# Side-chain changes in a minibinder against gibberellin regulated protein

This site on gibberellin regulated protein, from flowering plants (Mesangiospermae), posed a problem of mixed chemistry. Aromatic and aliphatic side chains lay among asparagines, charged residues and accessible backbone groups, so a binder had to cover the greasy patches without leaving their polar neighbors short of partners.

The target sequence, possibly one domain of the full protein, was: MLSEKAKELENPSGPIHKEGGEGSLTIGQCPAACNVRCSATSHKKPCLFYCNYCCNKCLCVPSGTYGHKEECPCYNNWKTQEGGPKCP

The starting design, a 78-residue minibinder, was: GMSKKELKREIKKALKILEKLAKEAEKMPELKQNAEYQIEMAKTALNDPKMPKEEVADILSFAIRAIRYIRRKLKAAQ

Co-folded model of the target and the binder:
Amino acid sequence: MLSEKAKELENPSGPIHKEGGEGSLTIGQCPAACNVRCSATSHKKPCLFYCNYCCNKCLCVPSGTYGHKEECPCYNNWKTQEGGPKCP
Amino acid sequence: GMSKKELKREIKKALKILEKLAKEAEKMPELKQNAEYQIEMAKTALNDPKMPKEEVADILSFAIRAIRYIRRKLKAAQ
Repeated sequence: MLSEKAKELENPSGPIHKEGGEGSLTIGQCPAACNVRCSATSHKKPCLFYCNYCCNKCLCVPSGTYGHKEECPCYNNWKTQEGGPKCP
Repeated sequence: GMSKKELKREIKKALKILEKLAKEAEKMPELKQNAEYQIEMAKTALNDPKMPKEEVADILSFAIRAIRYIRRKLKAAQ
């Protein structure tokens, strides 16, 4: 059973970003969008992991198998500890 | 806020719920797949001691939202 404190995390406070393509997907659509996004890479498992992470955060996945991150500014904003892009 | 240890405890609870939901959604491939990706993220958070706390908290938040979403879809399909 989830704690009351954890249940607070279900509903993030504050305004939702409405710019660009953010919010264009439902959470149920993220796996299919990421399957397409990660279809060209030999590193499929890490691609799918971070694509689904970023899609759950942004509800948007850029078109194609690479690039076009300007379509999803939230997706484009996340960086690894070393400064490279987190979202494929 | 919650500590990383507290977050991981809640992720373990969410993981158990998600595993049950994936079985219940066996005949609904989209819901099952969504649950399975949430399960994978949850397991990664539990198994990676270097994962930043913010990312662990995000994974818990995603799992909780997905549990609510999947339960609503399963109920609607009855």

Every structure and binding outcome described here came from computational prediction, and none was measured.

In the starting model, helix 1 of the binder lay against the target's N-terminal residues. Helix 2 ran across target P31 and the helical stretch from L48 to N56, while helix 3 reached from target Y53 and K57 toward A6, L9, E10 and I27. Each variant carried one substitution in the binder and was compared with the baseline, meaning the best design up to that point.

1. A14L, in helix 1, was computed to be neutral. The alanine had only grazed target L2, and the larger leucine found no lasting contact at all. Binder K13 and I17 also came away from target L2, and binder E10 lost a hydrogen bond to target S3. These losses had little apparent cost, which suggested a forgiving edge of the interface. The starting design remained the baseline.

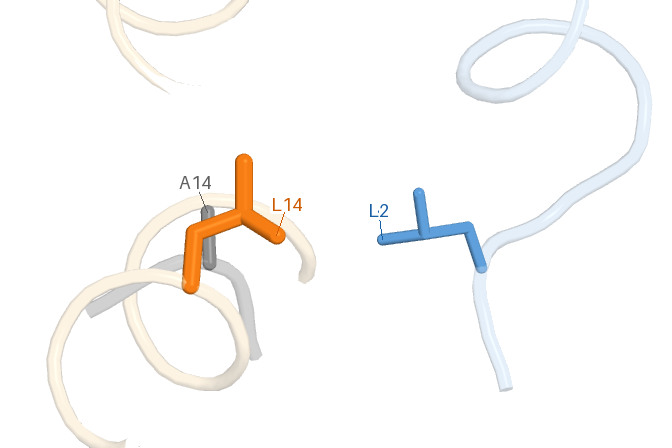
Binder A14L is shown with target L2, with the old side chain in gray, the new one in orange and the target residue in blue. Each close-up shows one of several predicted models, with close polar atoms joined by dashes; the discussion ignores those that don't recur across predictions.

2. L7F, also in helix 1, was expected neither to help nor to hurt, and it was not kept. Leucine had brushed target L9, whereas phenylalanine, for all its extra surface, settled against nothing on the target. Binder R68 gained a hydrogen bond to the backbone of target K7, with no evident benefit overall.

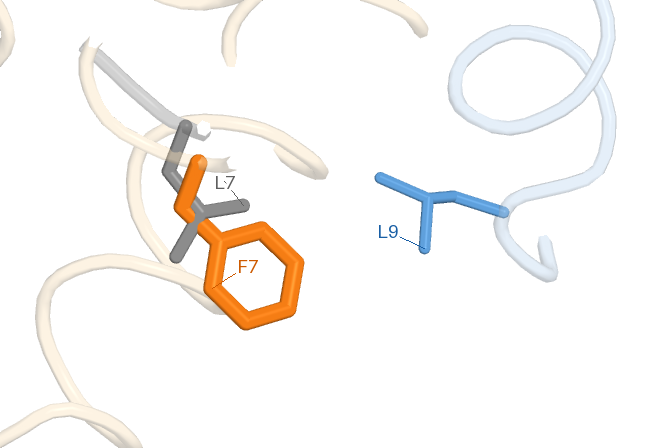
Binder L7F is shown with target L9.

3. F62R, in helix 3, was computed to be strongly unfavorable and was dropped. The phenylalanine had nestled against target Y53, N56 and K57, and with arginine there the binder could no longer be placed reliably on the target. A flexible, charged side chain was probably a poor replacement for a flat ring in this spot, particularly beside the positive charge of target K57.

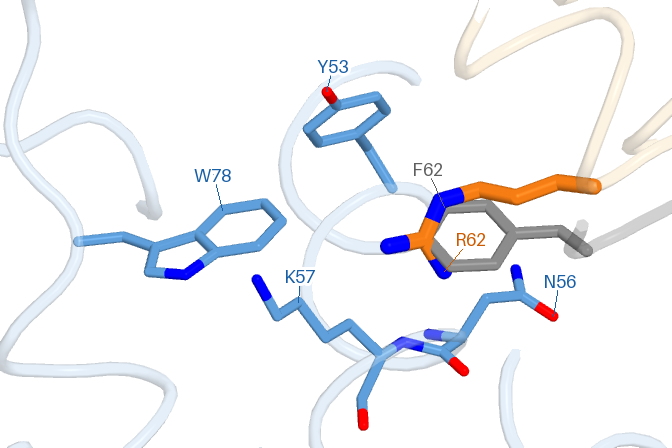
Binder F62R is shown with target Y53, N56, K57 and W78.

4. D58Q, one turn earlier in helix 3, was expected to hurt. Aspartate had rested against target Y53, hydrogen-bonded to it and formed a salt bridge with target K57. Glutamine only skimmed those two residues and target W78, and binder K13 lost its packing against target L2. The longer, neutral amide could not form the salt bridge and presumably fitted less well beside the tyrosine, so the aspartate stayed.

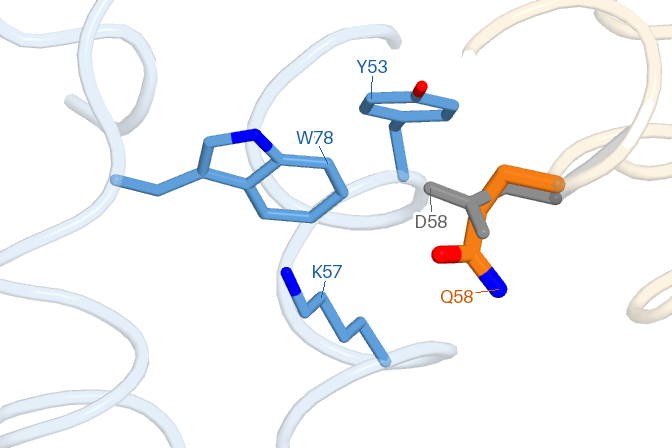
Binder D58Q appears with target Y53, K57 and W78.

5. With E55D, in helix 3, predicted binding was essentially unchanged. Glutamate had lain against target Y53 while pairing with target K86. Aspartate, shorter by one methylene, kept the salt bridge but gave up the packing. Binder D58 also lost its hydrogen bond and packing with target Y53, while binder N34 gained a hydrogen bond to the backbone of target I27. The changes may have offset one another, and the baseline kept its glutamate.

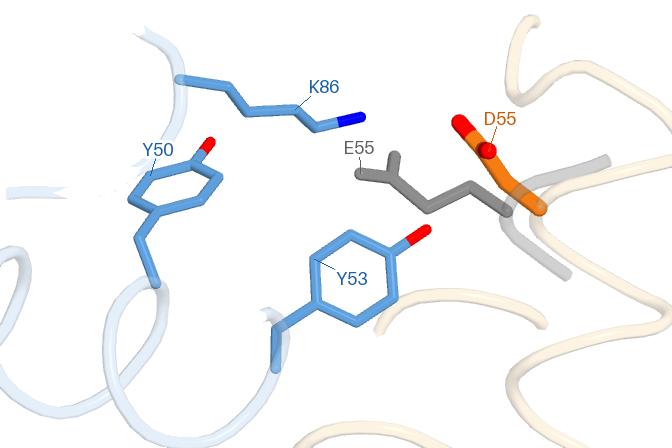
Binder E55D is shown with target Y50, Y53 and K86.

6. R65F, farther along helix 3, was expected to hurt badly. Arginine had done two jobs, leaning on target I27 and donating a hydrogen bond to the backbone of target N56. The phenylalanine variant gave no trustworthy bound arrangement and was discarded. A ring could in principle cover an isoleucine, but this one had no donor to offer the backbone, which likely accounted for part of the loss.

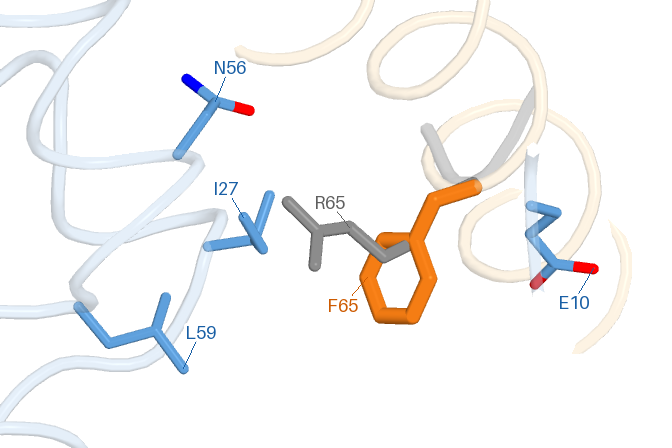
Binder R65F is drawn with target E10, I27, N56 and L59.

7. E6D, near the start of helix 1, made no appreciable difference to the prediction. Neither glutamate nor aspartate held a persistent contact with the target. Shortening the side chain preserved its charge and removed no interaction across the interface, and the baseline stood.

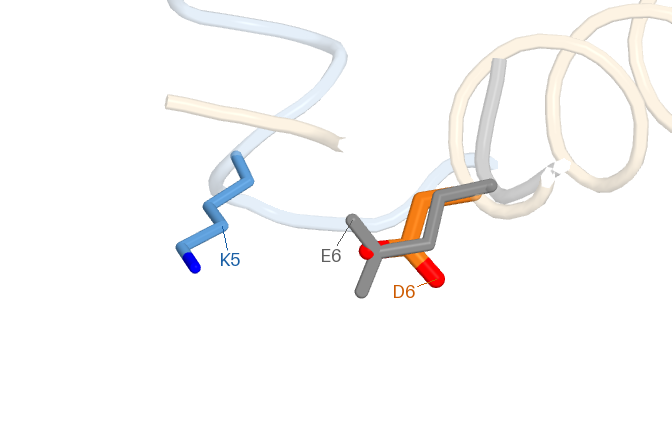
Binder E6D is shown with target K5.

8. R65Q, in helix 3, was computed to be unfavorable and was set aside. In place of arginine's packing against target I27 and its bond to the backbone of target N56, glutamine made only glancing contacts with target E10, N11, P12, G14, P15 and I27. Binder I64 picked up target L2 as binder K13 let it go. Since glutamine can also donate hydrogen bonds, this result and R65F together suggested that the position needed arginine's reach, and perhaps its charge, as well as a donor.

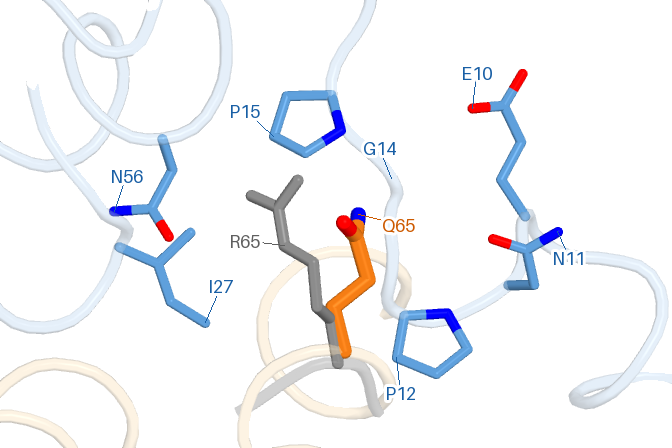
Binder R65Q appears with target E10, N11, P12, G14, P15, I27 and N56.

9. F62M, in helix 3, was expected to hurt severely. Where phenylalanine had fitted against target Y53, N56 and K57, methionine left the complex without a dependable model, and it was not kept. Because methionine is uncharged and hydrophobic, charge alone could not explain the sensitivity of this position. The more likely requirement was the broad, rigid face of an aromatic ring, which both methionine and arginine lack.

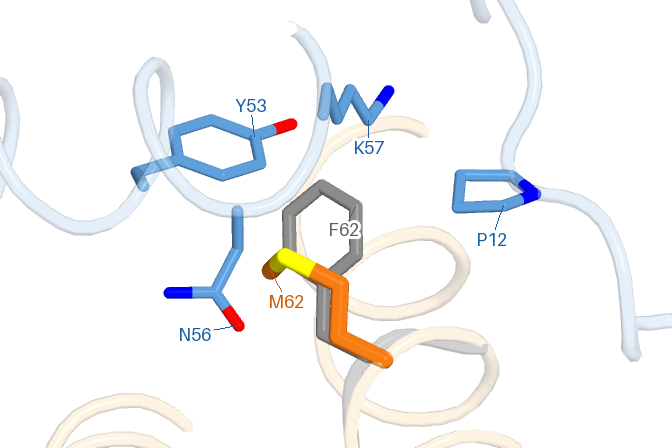
Binder F62M is shown with target P12, Y53, N56 and K57.

10. K13M, in helix 1, was computed to be neither favorable nor unfavorable. Lysine had hydrogen-bonded to the backbone of target M1 and touched target L2, while methionine lay against both residues without the bond. Nonpolar contact seemed to serve about as well as a polar link at the target's N terminus. The lysine was retained.

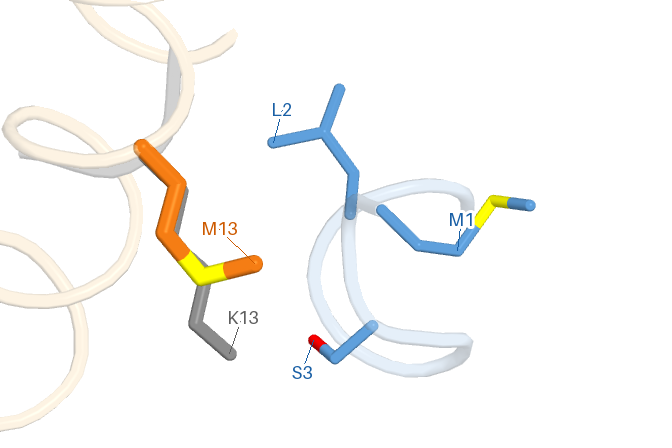
Binder K13M is drawn with target M1, L2 and S3.

11. Y37M, in helix 2, was computed to be favorable. Tyrosine had spread over target P31, L48 and N52 and hydrogen-bonded to target N35, whereas methionine kept only the contact with N52. Elsewhere, binder E30 now met target G28, and binder M41 reached target N52. The position itself thus touched less of the target while the design improved, possibly because removing a bulky ring let the rest of helix 2 seat more comfortably. Y37M entered the baseline.

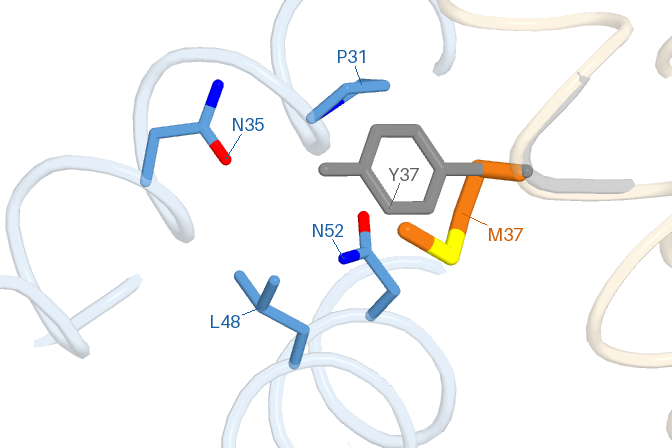
Binder Y37M is shown with target P31, N35, L48 and N52.

12. F62Y, in helix 3, was expected to help. In this baseline the phenylalanine contacted target P12, Y53, N56 and K57. Tyrosine stayed against target Y53 and N56 and added a hydrogen bond to the backbone of Y53. Binder M37 gained contact with target P31, although binder D58 lost a hydrogen bond to target S13 and its salt bridge with target K57, and binder Y69 left target I27. The benefit plausibly came from keeping the aromatic ring while giving the target backbone a hydroxyl partner. F62Y was carried forward with Y37M.

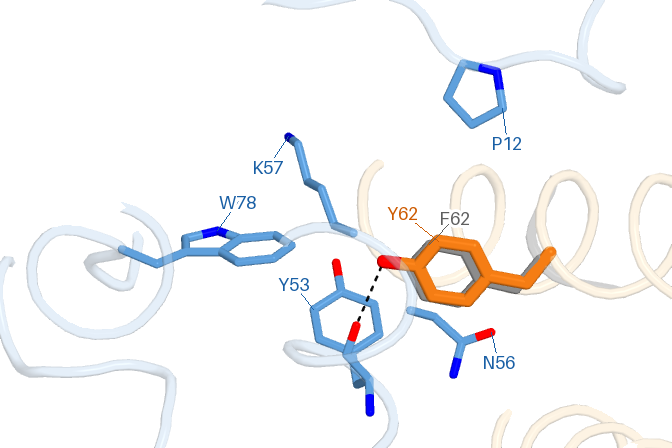
Binder F62Y appears with target P12, Y53, N56, K57 and W78.

13. For I64K, in helix 3, the computed effect was negligible. Isoleucine had sat against target A6 and E10, but lysine held no stable contact, even with that glutamate. The binder shifted on the target: its M2 left target K5, its E10 lost packing and a backbone hydrogen bond at target S3, and its E55 gained a hydrogen bond to target Y50. Contacts near the target's N terminus again looked negotiable. The substitution was not adopted.

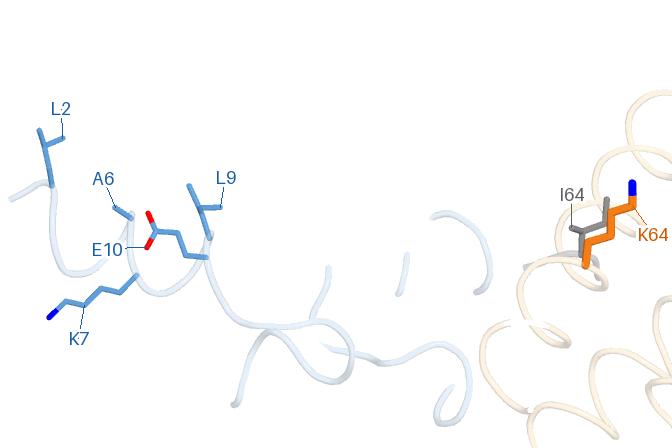
Binder I64K is drawn with target L2, A6, K7, L9 and E10.

14. E19K, a charge reversal in helix 1, was expected to leave binding about where it was. Neither side chain engaged the target in any sustained way, which probably explained the indifference to charge. Binder S61 and Y62 gained contact with target P12, and binder N34 lost contact with target G28, with no net effect. The baseline did not change.

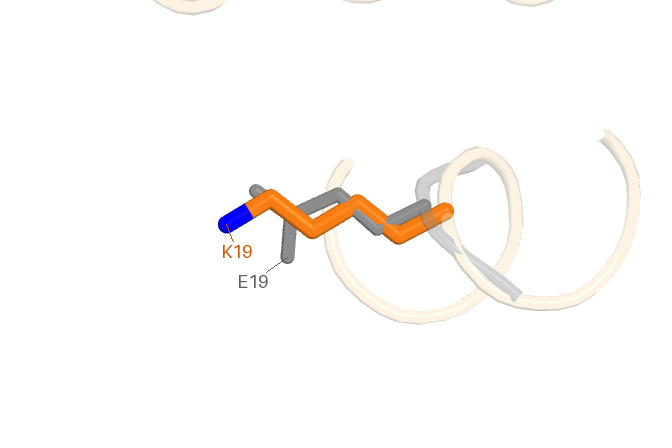
Binder E19K is shown with no target residue near enough to be drawn.

15. N34L, in helix 2, was computed to be favorable. Asparagine had touched target G28, whereas leucine lay against target I27 and P31. Binder Y69 also gained packing against target I27 and G28, while binder M37 gave up target P31. Isoleucine and proline present a largely nonpolar surface, which a leucine probably covered better than a polar amide of similar size. N34L joined Y37M and F62Y in the baseline.

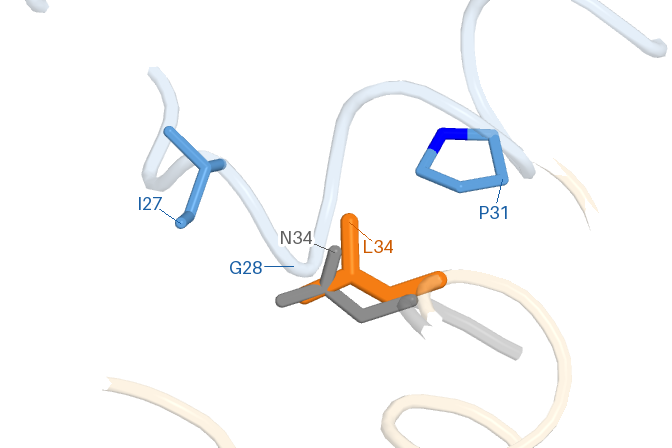
Binder N34L is shown with target I27, G28 and P31.

16. I64L, in helix 3, came out neutral in the prediction and was not kept. Isoleucine had contacted target A6, and its differently branched isomer made no durable contact. As with I64K, losing this packing cost little, so the position appeared to contribute only marginally.

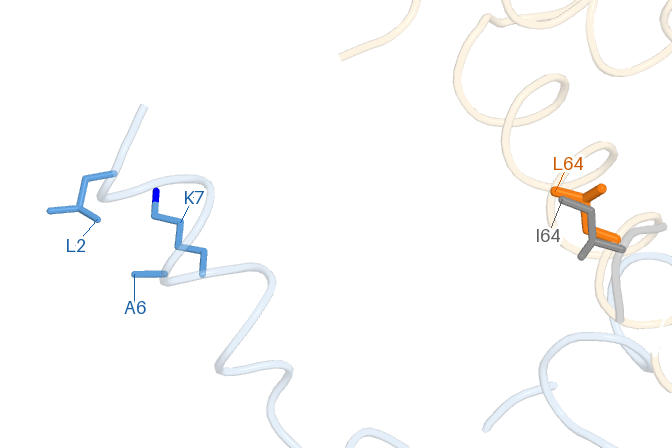
Binder I64L appears with target L2, A6 and K7.

17. E55D, in helix 3 of the updated baseline, was computed to be strongly unfavorable. Like glutamate, the aspartate rested on target Y53 and paired with target K86, and it even added a hydrogen bond to Y53. The contacts therefore did not explain the result. The same substitution had been neutral in the starting design, a warning that tolerance in one background need not transfer to another. Glutamate stayed.

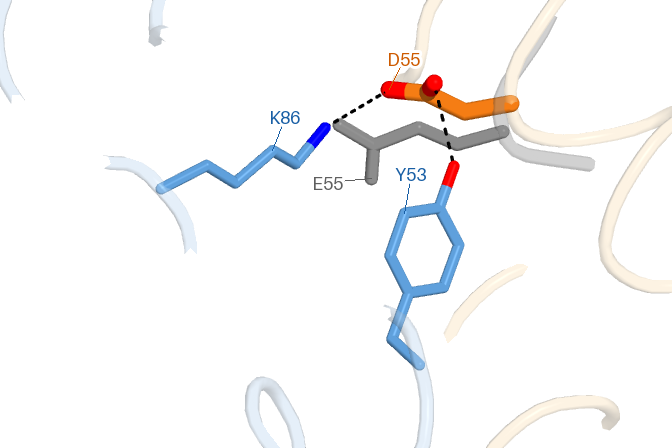
Binder E55D is drawn with target Y53 and K86.

18. K13R, in helix 1, was expected to have little effect. Lysine had been lying against target M1 and L2, while arginine only brushed those residues and target S3. Binder L34 also lost its contact with target P31. Together with K13M, this suggested that the position accepted long side chains with or without a charge. The baseline was left as it was.

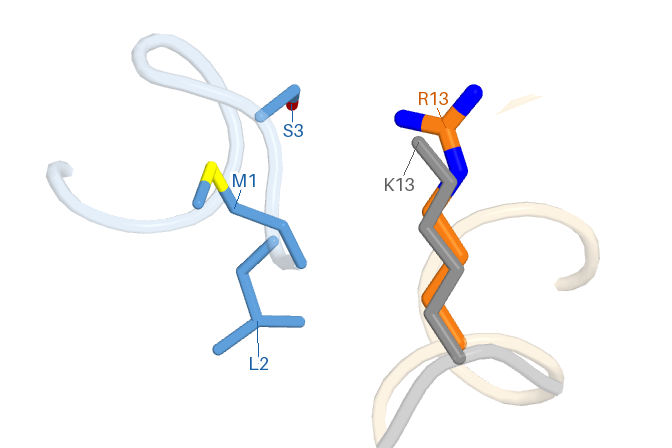
Binder K13R is shown with target M1, L2 and S3.

19. M37A, in helix 2, was computed to be neutral. Methionine had contacted target N52, whereas alanine touched target P31 and binder M41 took up the contact with N52. That so small a residue could stand in supported the idea that Y37M had helped mainly by removing the tyrosine, although alanine was tested in a later background. Methionine was retained.

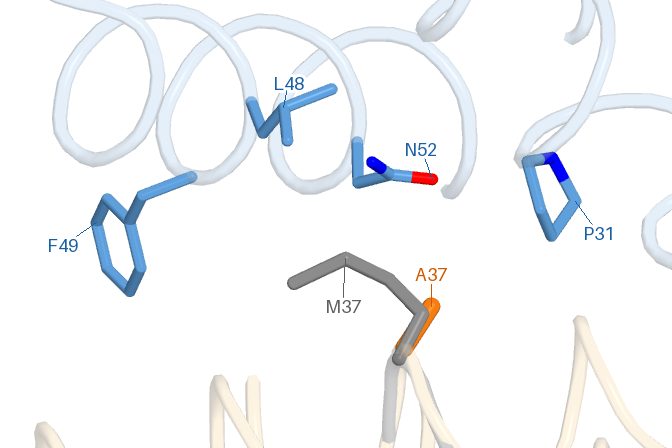
Binder M37A appears with target P31, L48, F49 and N52.

The best design overall was variant 15, which carried N34L, Y37M and F62Y. It was computed to be far more favorable than the starting design, and its interface was predicted with confidence.

Its sequence was: GMSKKELKREIKKALKILEKLAKEAEKMPELKQLAEMQIEMAKTALNDPKMPKEEVADILSYAIRAIRYIRRKLKAAQ

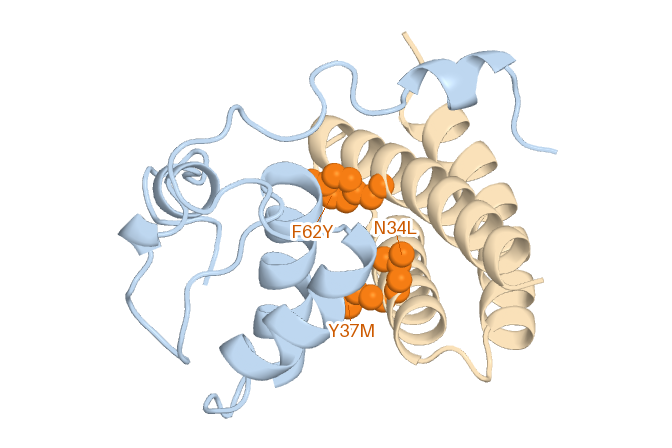
The whole final complex is shown with the target in pale blue, the binder in pale orange and the side chains changed by N34L/Y37M/F62Y as orange spheres.

Taken together, the predictions favored a binder anchored by helix 3 on target Y53, N56, K57 and I27. Binder position 62 called for an aromatic ring, preferably a tyrosine able to bond to the backbone of target Y53. Position 65 called for arginine, long enough to lie against target I27 and bond to the backbone of target N56. Aspartate was preferred to glutamine at position 58, beside target Y53, and glutamate was the safer acid at position 55, opposite target K86. On helix 2, the predictions favored leucine at position 34 to cover target I27 and P31, and a nonpolar residue smaller than tyrosine at position 37. Binder Q38, M41, T44 and I59 also met the target helix bearing F49, Y53 and N56, but they were never varied, so their preferences remained unknown.

The substitutions tried in helix 1 and at position 64 made little difference. The choices that the predictions argued against were a nonaromatic residue at binder position 62, a shorter or nonpolar one at 65, loss of the aspartate at 58, tyrosine at 37, asparagine at 34, and a shortened acid at 55 once N34L/Y37M/F62Y was in place.